Target, a DUF4265 domain-containing protein from Actinomycetes (possibly one domain of it): MAEDILQVTIDGVTYVSHEDPAWRCEQNYMAMVDLAPFDLGGMFEQLWLRELDEGGGYEVCCIPFYAYGLALGDVVRRSGADTVGSLISKSGRRALRVFFAEPRPSVDSRSVLRGAVESAGLLSEWNGDRHVAIDVPDISVMQPVFDSVQGEIENGSAFWEWSDSKNFR

Starting design, a 74-residue minibinder: MSGYQLTINTETGTATITSEDGEVVLDNVDVEDLLSIDPDDEDYIDTDPDYVVVRKTIQTPDGPLSFILRVKRR

Modelled complex:
Amino acid sequence: MAEDILQVTIDGVTYVSHEDPAWRCEQNYMAMVDLAPFDLGGMFEQLWLRELDEGGGYEVCCIPFYAYGLALGDVVRRSGADTVGSLISKSGRRALRVFFAEPRPSVDSRSVLRGAVESAGLLSEWNGDRHVAIDVPDISVMQPVFDSVQGEIENGSAFWEWSDSKNFR
Amino acid sequence: MSGYQLTINTETGTATITSEDGEVVLDNVDVEDLLSIDPDDEDYIDTDPDYVVVRKTIQTPDGPLSFILRVKRR
Repeated sequence: MAEDILQVTIDGVTYVSHEDPAWRCEQNYMAMVDLAPFDLGGMFEQLWLRELDEGGGYEVCCIPFYAYGLALGDVVRRSGADTVGSLISKSGRRALRVFFAEPRPSVDSRSVLRGAVESAGLLSEWNGDRHVAIDVPDISVMQPVFDSVQGEIENGSAFWEWSDSKNFR
Repeated sequence: MSGYQLTINTETGTATITSEDGEVVLDNVDVEDLLSIDPDDEDYIDTDPDYVVVRKTIQTPDGPLSFILRVKRR
């Protein structure tokens, strides 16, 4: 079983990729989001996209780890050959991202969160061991997920955020 | 940040992999050898002919490591 290389840095520019995109079999393009507007200068997030029939739109096929204002199923344009351009339409989905600072010795809170996400029937992508992006098509099913990690949020051993806490661009 | 990092220097043609503890796992290895496309590699089709998608599993002293990167052709 292979471990993931989380980041590739080429001549000082860092790229984050989605090894296991949530909508794996529908993507046919990969394009970058410059993360500098989100205070991560020198970093790009490579998103899987699916080209839609004529119209220049591309559907987001993964759950963004770092980019803000984008979610699974959003439709974007391409900017040039290799970057994500303007947002055309929102899917109505959100993404909740959770970062774990430290695992606890007696409780694996990451495993507890993973179980809650799976029990709720939600898609998710893990970026290494301590960072997860959770697809949220309907917030009404999220209470068990919130409950599963609330203690870690309150004591500072985890941090969470909504991807739409900032606009795309 | 946790996990492994791959760092490529295109001027020297070398790559370095560091572990999650910051230890060097592969030190300045030949990037062409590291990223060579093998018929057994998992292919991702990119409809833009100026790009290639590389999915590799690399054997290291720490075990197999995998990554994917979409890069512009030279």

All structures and binding effects described here were predicted by computation, not measured.

The site centered on the target's N-terminal segment, which paired with two binder strands. Binder Tyr4, Leu6 and Ile8 made backbone hydrogen bonds along target residues 6–11 and covered its nonpolar Ile5, Val8 and Ile10, while binder Pro64 and Ser66 paired with target Glu3 and Ile5. On a second patch, binder Val53, Ile68 and Arg70 lay over target Trp48 and Met30, and binder Arg55 formed a salt bridge with target Glu19. Each variant was built on and compared with the best design so far, the incumbent.

In the p.Tyr4Phe + p.Gln5Glu + p.Ile8Leu + p.Leu34Tyr variant, the predicted interaction with the target was weakened. Binder Glu5 lost the hydrogen bond that glutamine had made to target Gln7. However, binder Phe4 and Leu8 kept the strand pairing, and position 34 stayed off the interface, so the contacts did not clearly explain the decline.

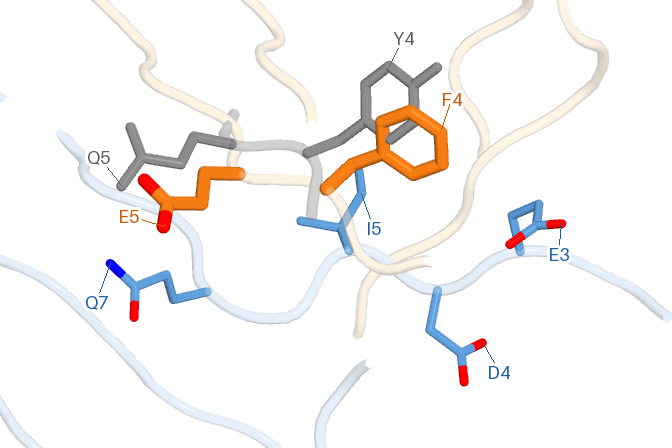
The p.Tyr4Phe and p.Gln5Glu swaps, with old side chains in gray, new ones in orange, and target Glu3, Asp4, Ile5 and Gln7 in blue. Only one of the repeated predictions is pictured each time, with dashes for its possible hydrogen bonds; the description keeps to bonds found in a majority of the models.

With p.Val31Ala + p.Thr47Leu, the binder was predicted to hold the target more tightly. Binder Thr47 had only grazed target Asn28 and Tyr29, whereas leucine packed against that tyrosine. Position 31 made no lasting target contact in either form. A larger nonpolar side chain against an aromatic residue was the likelier benefit, although neither swap was tested alone. Both were carried forward.

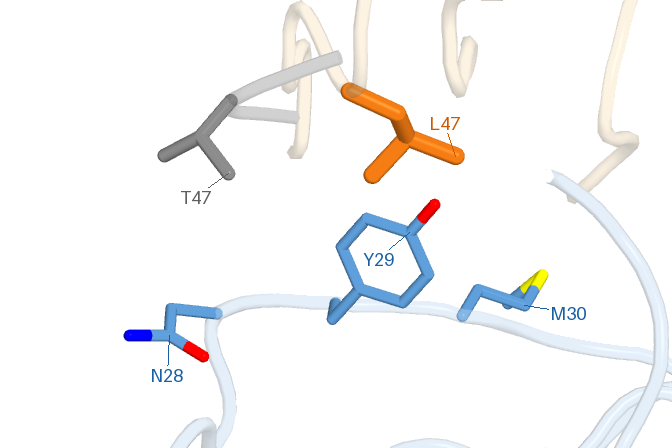
The p.Thr47Leu swap beside target Asn28, Tyr29 and Met30.

Modelled binding by the p.Ile8Leu + p.Arg55Gln variant trailed that of the incumbent. Binder Leu8 reproduced the contacts of isoleucine. Binder Arg55 had formed a salt bridge with target Glu19 and a hydrogen bond to its backbone, and the shorter, neutral glutamine made neither, which plausibly contributed.

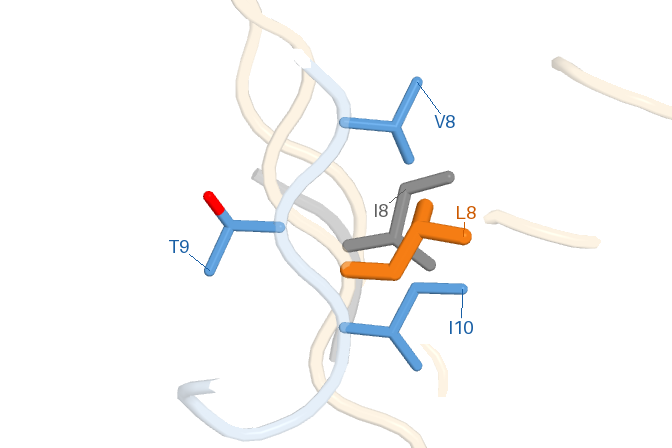
The p.Ile8Leu swap with target Val8, Thr9 and Ile10.

In the p.Leu6Lys + p.Pro64Thr variant, the computed interaction was greatly weakened, and no reliable binding arrangement emerged. Binder Leu6 had rested on target Ile5 and Val8, while binder Pro64 had only brushed target Ala2. Placing a charge against nonpolar side chains was a probable cost, although the loss of proline's rigidity may also have mattered.

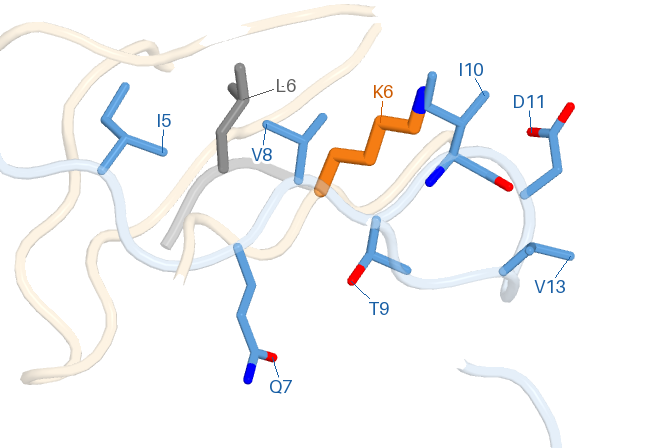
The p.Leu6Lys swap, overlaid on the incumbent's pose, near target Ile5, Val8 and Ile10.

With p.Ser2Arg + p.Gln5Arg + p.Leu6Ile + p.Ile8Tyr, the binder was predicted to hold the target far more loosely. Binder Ser2 and Gln5 had been peripheral, but Leu6 and Ile8 had supplied both strand pairing and nonpolar packing. Disturbance of that strand was a reasonable inference, but the complex was too uncertain for new contacts to be assigned.

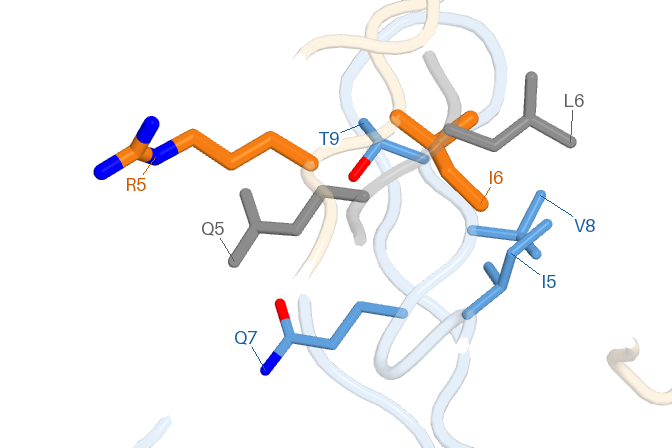
The p.Leu6Ile and p.Gln5Arg swaps, overlaid on the incumbent's pose, with target Ile5, Gln7, Val8 and Thr9.

Predicted binding by the p.Asp40Ser + p.Pro49Glu variant surpassed that of the incumbent. Neither loop position touched the target consistently before or after, so direct contacts did not explain the gain. Neighboring binder Asp48 acquired a hydrogen bond to target Tyr29, perhaps because removing proline let the backbone adjust. This variant became the incumbent.

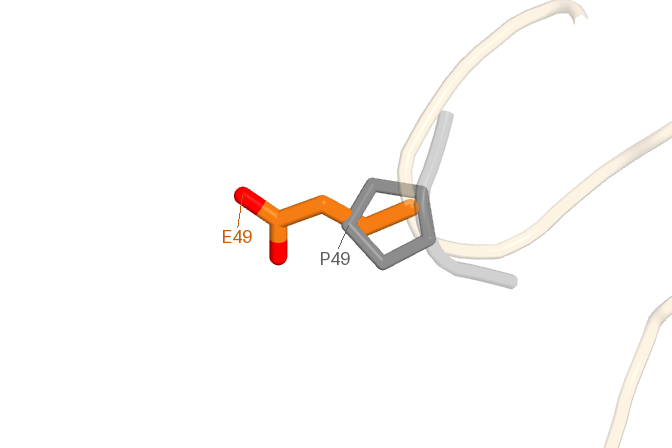
The p.Pro49Glu swap, with no target residue near enough to be drawn.

In the p.Leu47Asp + p.Leu65Phe variant, the modelled interaction was weakened. Binder Asp47 gave up the packing that leucine had made on target Tyr29, whereas binder Phe65 still lay against target Glu3 and Ile5. Together with the earlier replacement of threonine, this suggested that position 47 was better served by a nonpolar side chain.

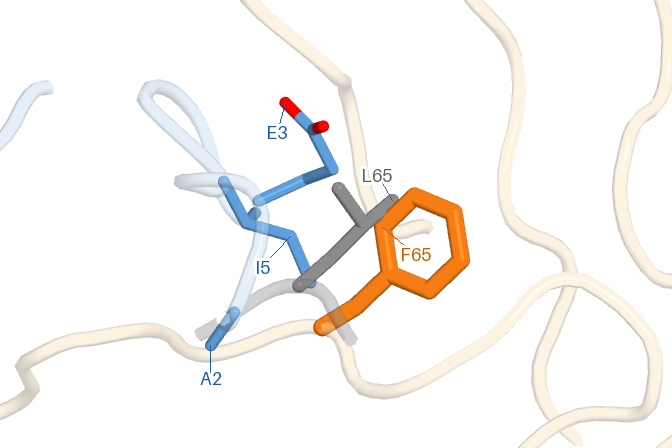
The p.Leu65Phe swap beside target Ala2, Glu3 and Ile5.

With p.Gln5Ile + p.Ile17Thr, the binder was expected to hold the target more loosely. Isoleucine at binder position 5 packed against target Gln7, which glutamine had only skimmed, while binder position 17 lost a faint contact with target Ile5. These small changes offered no clear cause, though a polar threonine might have loosened the binder's own fold.

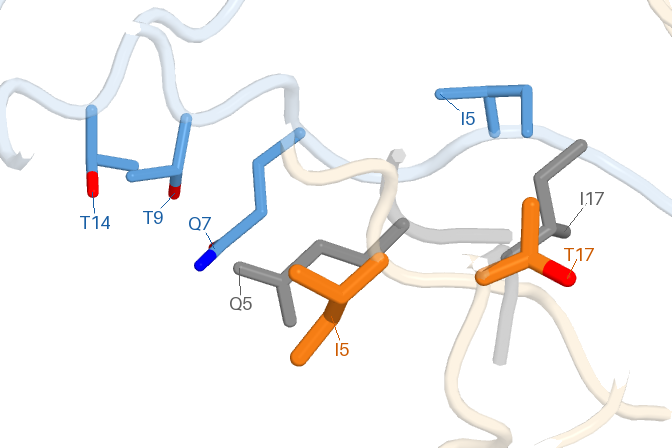
The p.Gln5Ile and p.Ile17Thr swaps with target Ile5, Gln7, Thr9 and Thr14.

Computed binding by the p.Asn9Arg + p.Ile17Ser + p.Asp48Ile + p.Val53Leu variant fell far behind that of the incumbent, and the binder could not be placed with confidence. Binder Asp48 had formed a hydrogen bond with target Tyr29 and a salt bridge with target Arg78, which an isoleucine side chain could not supply. Binder Val53 had contacted target Met30, and positions 9 and 17 had been marginal. No single swap could be held responsible.

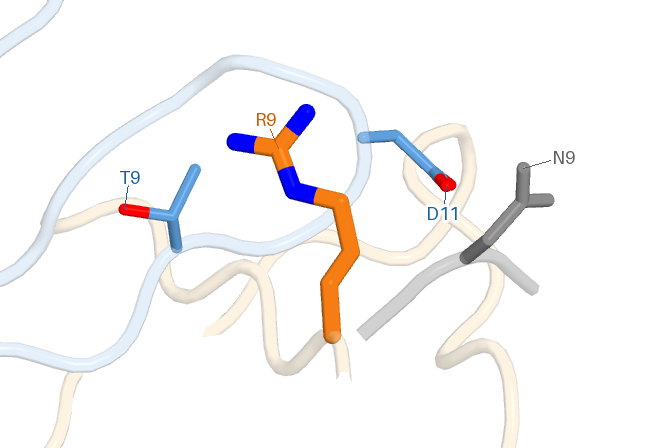
The p.Asn9Arg swap, overlaid on the incumbent's pose, near target Thr9 and Asp11.

In the p.Gln5Asn + p.Leu26Lys + p.Asp50Gly + p.Leu65Val variant, the predicted interaction was strengthened. Binder Val65 retained leucine's contacts with target Glu3 and Ile5, position 5 remained peripheral, and positions 26 and 50 stayed off the target. Elsewhere, binder Glu49 settled against target Ala81, and binder Ile68 gained a backbone hydrogen bond to target Glu19. The benefit therefore appeared indirect, and all four swaps were retained.

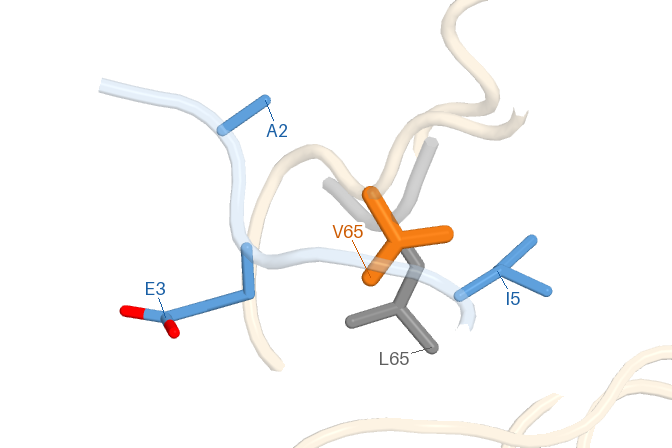
The p.Leu65Val swap beside target Ala2, Glu3 and Ile5.

With p.Leu6Ile + p.Ile8Phe, the binder was predicted to hold the target more loosely. Both positions kept their pairing and packing, and binder Phe8 additionally reached target Val8. Farther away, binder Ile68 lost backbone hydrogen bonds to target Ser17 and Gln46. The altered side-chain shapes may have shifted how the binder sat, despite preserving nonpolar character.

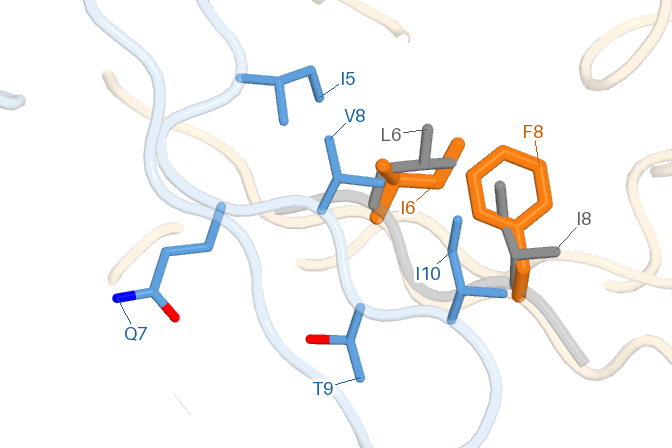
The p.Leu6Ile and p.Ile8Phe swaps with target Ile5, Val8 and Ile10.

Modelled binding by the p.Tyr4Pro + p.Asp48Glu + p.Ile68Lys + p.Leu69Val variant trailed that of the incumbent by a wide margin. Binder Pro4, which lacked an amide hydrogen, lost tyrosine's backbone pairing with target Asp4 and Leu6. Binder Lys68 no longer covered target Met30, and the shorter Val69 lost leucine's packing on target Val8 and Tyr15. Binder Glu48 kept the salt bridge to target Arg78 but approached the like charge of target Glu51. Any of these changes could have contributed.

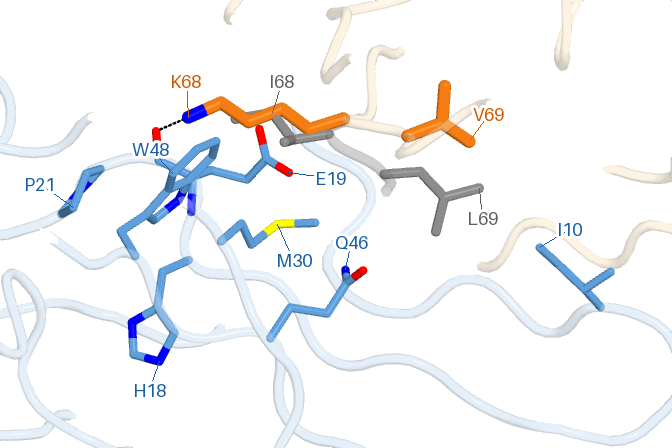
The p.Ile68Lys and p.Leu69Val swaps with target Ile10, Glu19, Met30, Gln46 and Trp48.

In the p.Leu6Gln + p.Ile8Val + p.Asp43Glu + p.Asp48Ala variant, the computed interaction was sharply weakened. Binder positions 6 and 8 kept their contacts, but glutamine set a polar amide against target Ile5 and Val8. Binder Ala48 lost the salt bridge to target Arg78, and position 43 lost a glancing contact with target Trp48. The polarity mismatch and the missing charge pair were the likeliest costs.

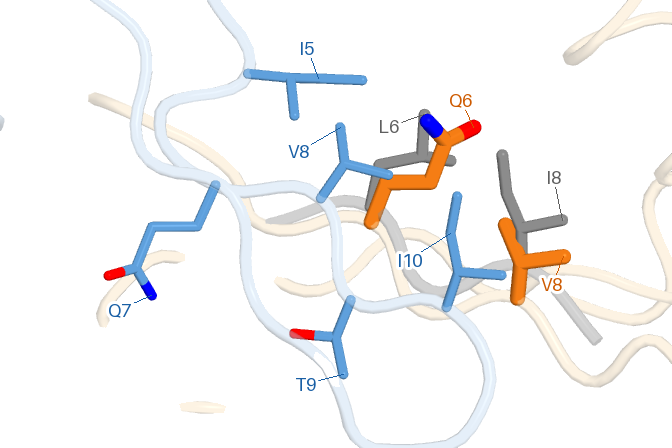
The p.Leu6Gln and p.Ile8Val swaps with target Ile5, Val8 and Ile10.

With p.Asn5Val + p.Thr10Met + p.Asp48His + p.Glu49Ile, the binder was expected to hold the target much more loosely. Binder Met10 lacked the hydroxyl through which threonine had bonded to target Asp11, and binder His48 lost aspartate's links to target Tyr29 and Arg78. Position 5 remained marginal. New packing of binder Ile49 on target Tyr29 apparently did not offset the lost polar contacts.

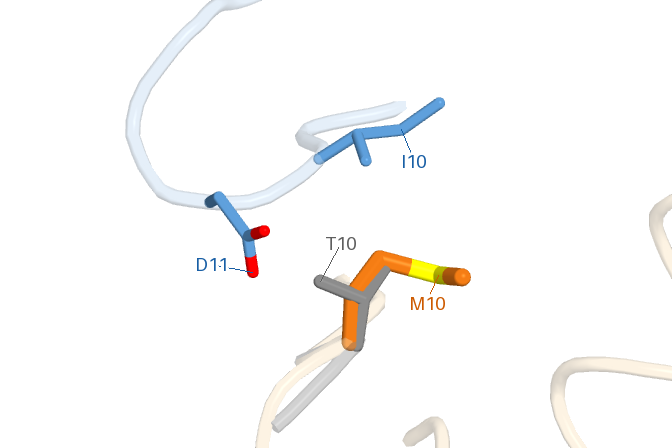
The p.Thr10Met swap beside target Ile10 and Asp11.

Predicted binding by the p.Leu6Ile + p.Ser66Arg variant fell short of that of the incumbent. Binder Arg66 preserved serine's backbone pairing and added salt bridges to target Asp4 and Asp20. However, binder Ile6 no longer reached target Val8, and binder Tyr4 lost its packing on target Ile5. The added charge pairs may have been worth less than the lost nonpolar fit, although the swaps were not separated.

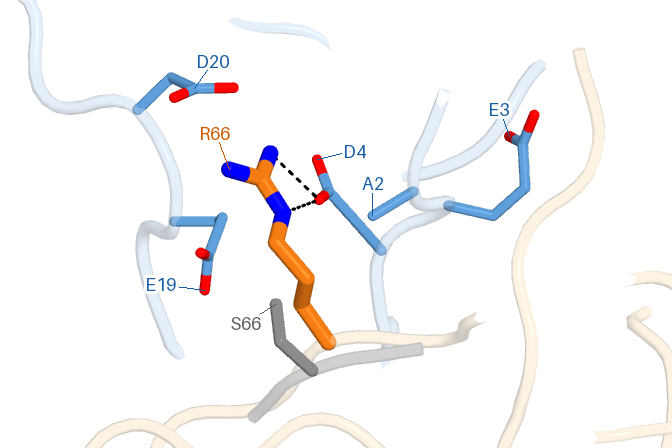
The p.Ser66Arg swap with target Ala2, Glu3, Asp4, Glu19 and Asp20.

The best design overall carried p.Gln5Asn + p.Leu26Lys + p.Val31Ala + p.Asp40Ser + p.Thr47Leu + p.Pro49Glu + p.Asp50Gly + p.Leu65Val. Its predicted binding was far better than that of the starting design, and its interface was modelled with confidence.

Final design: MSGYNLTINTETGTATITSEDGEVVKDNVDAEDLLSIDPSDEDYIDLDEGYVVVRKTIQTPDGPVSFILRVKRR

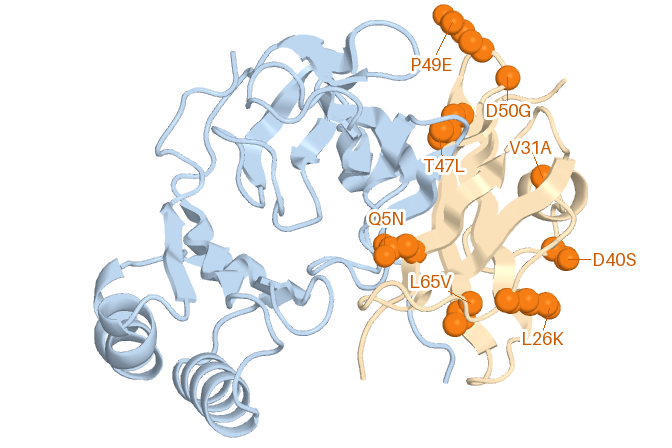
The whole final complex, with the target in pale blue, the binder in pale orange, and side chains that differ from the start as orange spheres.

The predictions favored a binder that held the target's N-terminal segment by backbone pairing through positions 4, 6, 8, 64 and 66, and covered its nonpolar side chains. Binder Leu6, Ile8, Phe67 and Leu69 suited the surface formed by target Ile5, Val8, Ile10 and Tyr15, and binder Thr10 offered a hydroxyl to target Asp11. On the second patch, they favored nonpolar binder residues, with Leu47 against target Tyr29, and Val53 and Ile68 over target Met30 and Trp48. Complementary charges completed the site, binder Asp48 pairing with target Arg78 and binder Arg55 with target Glu19.

Because swaps always came in groups, preferences at single positions remained inferences. The predictions argued against proline at binder position 4, polar or charged side chains at 6, 47 and 68, and a shorter side chain at 69. Every variant that replaced binder Leu6, Ile8 or Asp48 fared worse, even when the replacement was chemically similar. The predicted gains came from variants that left these residues intact and changed their surroundings.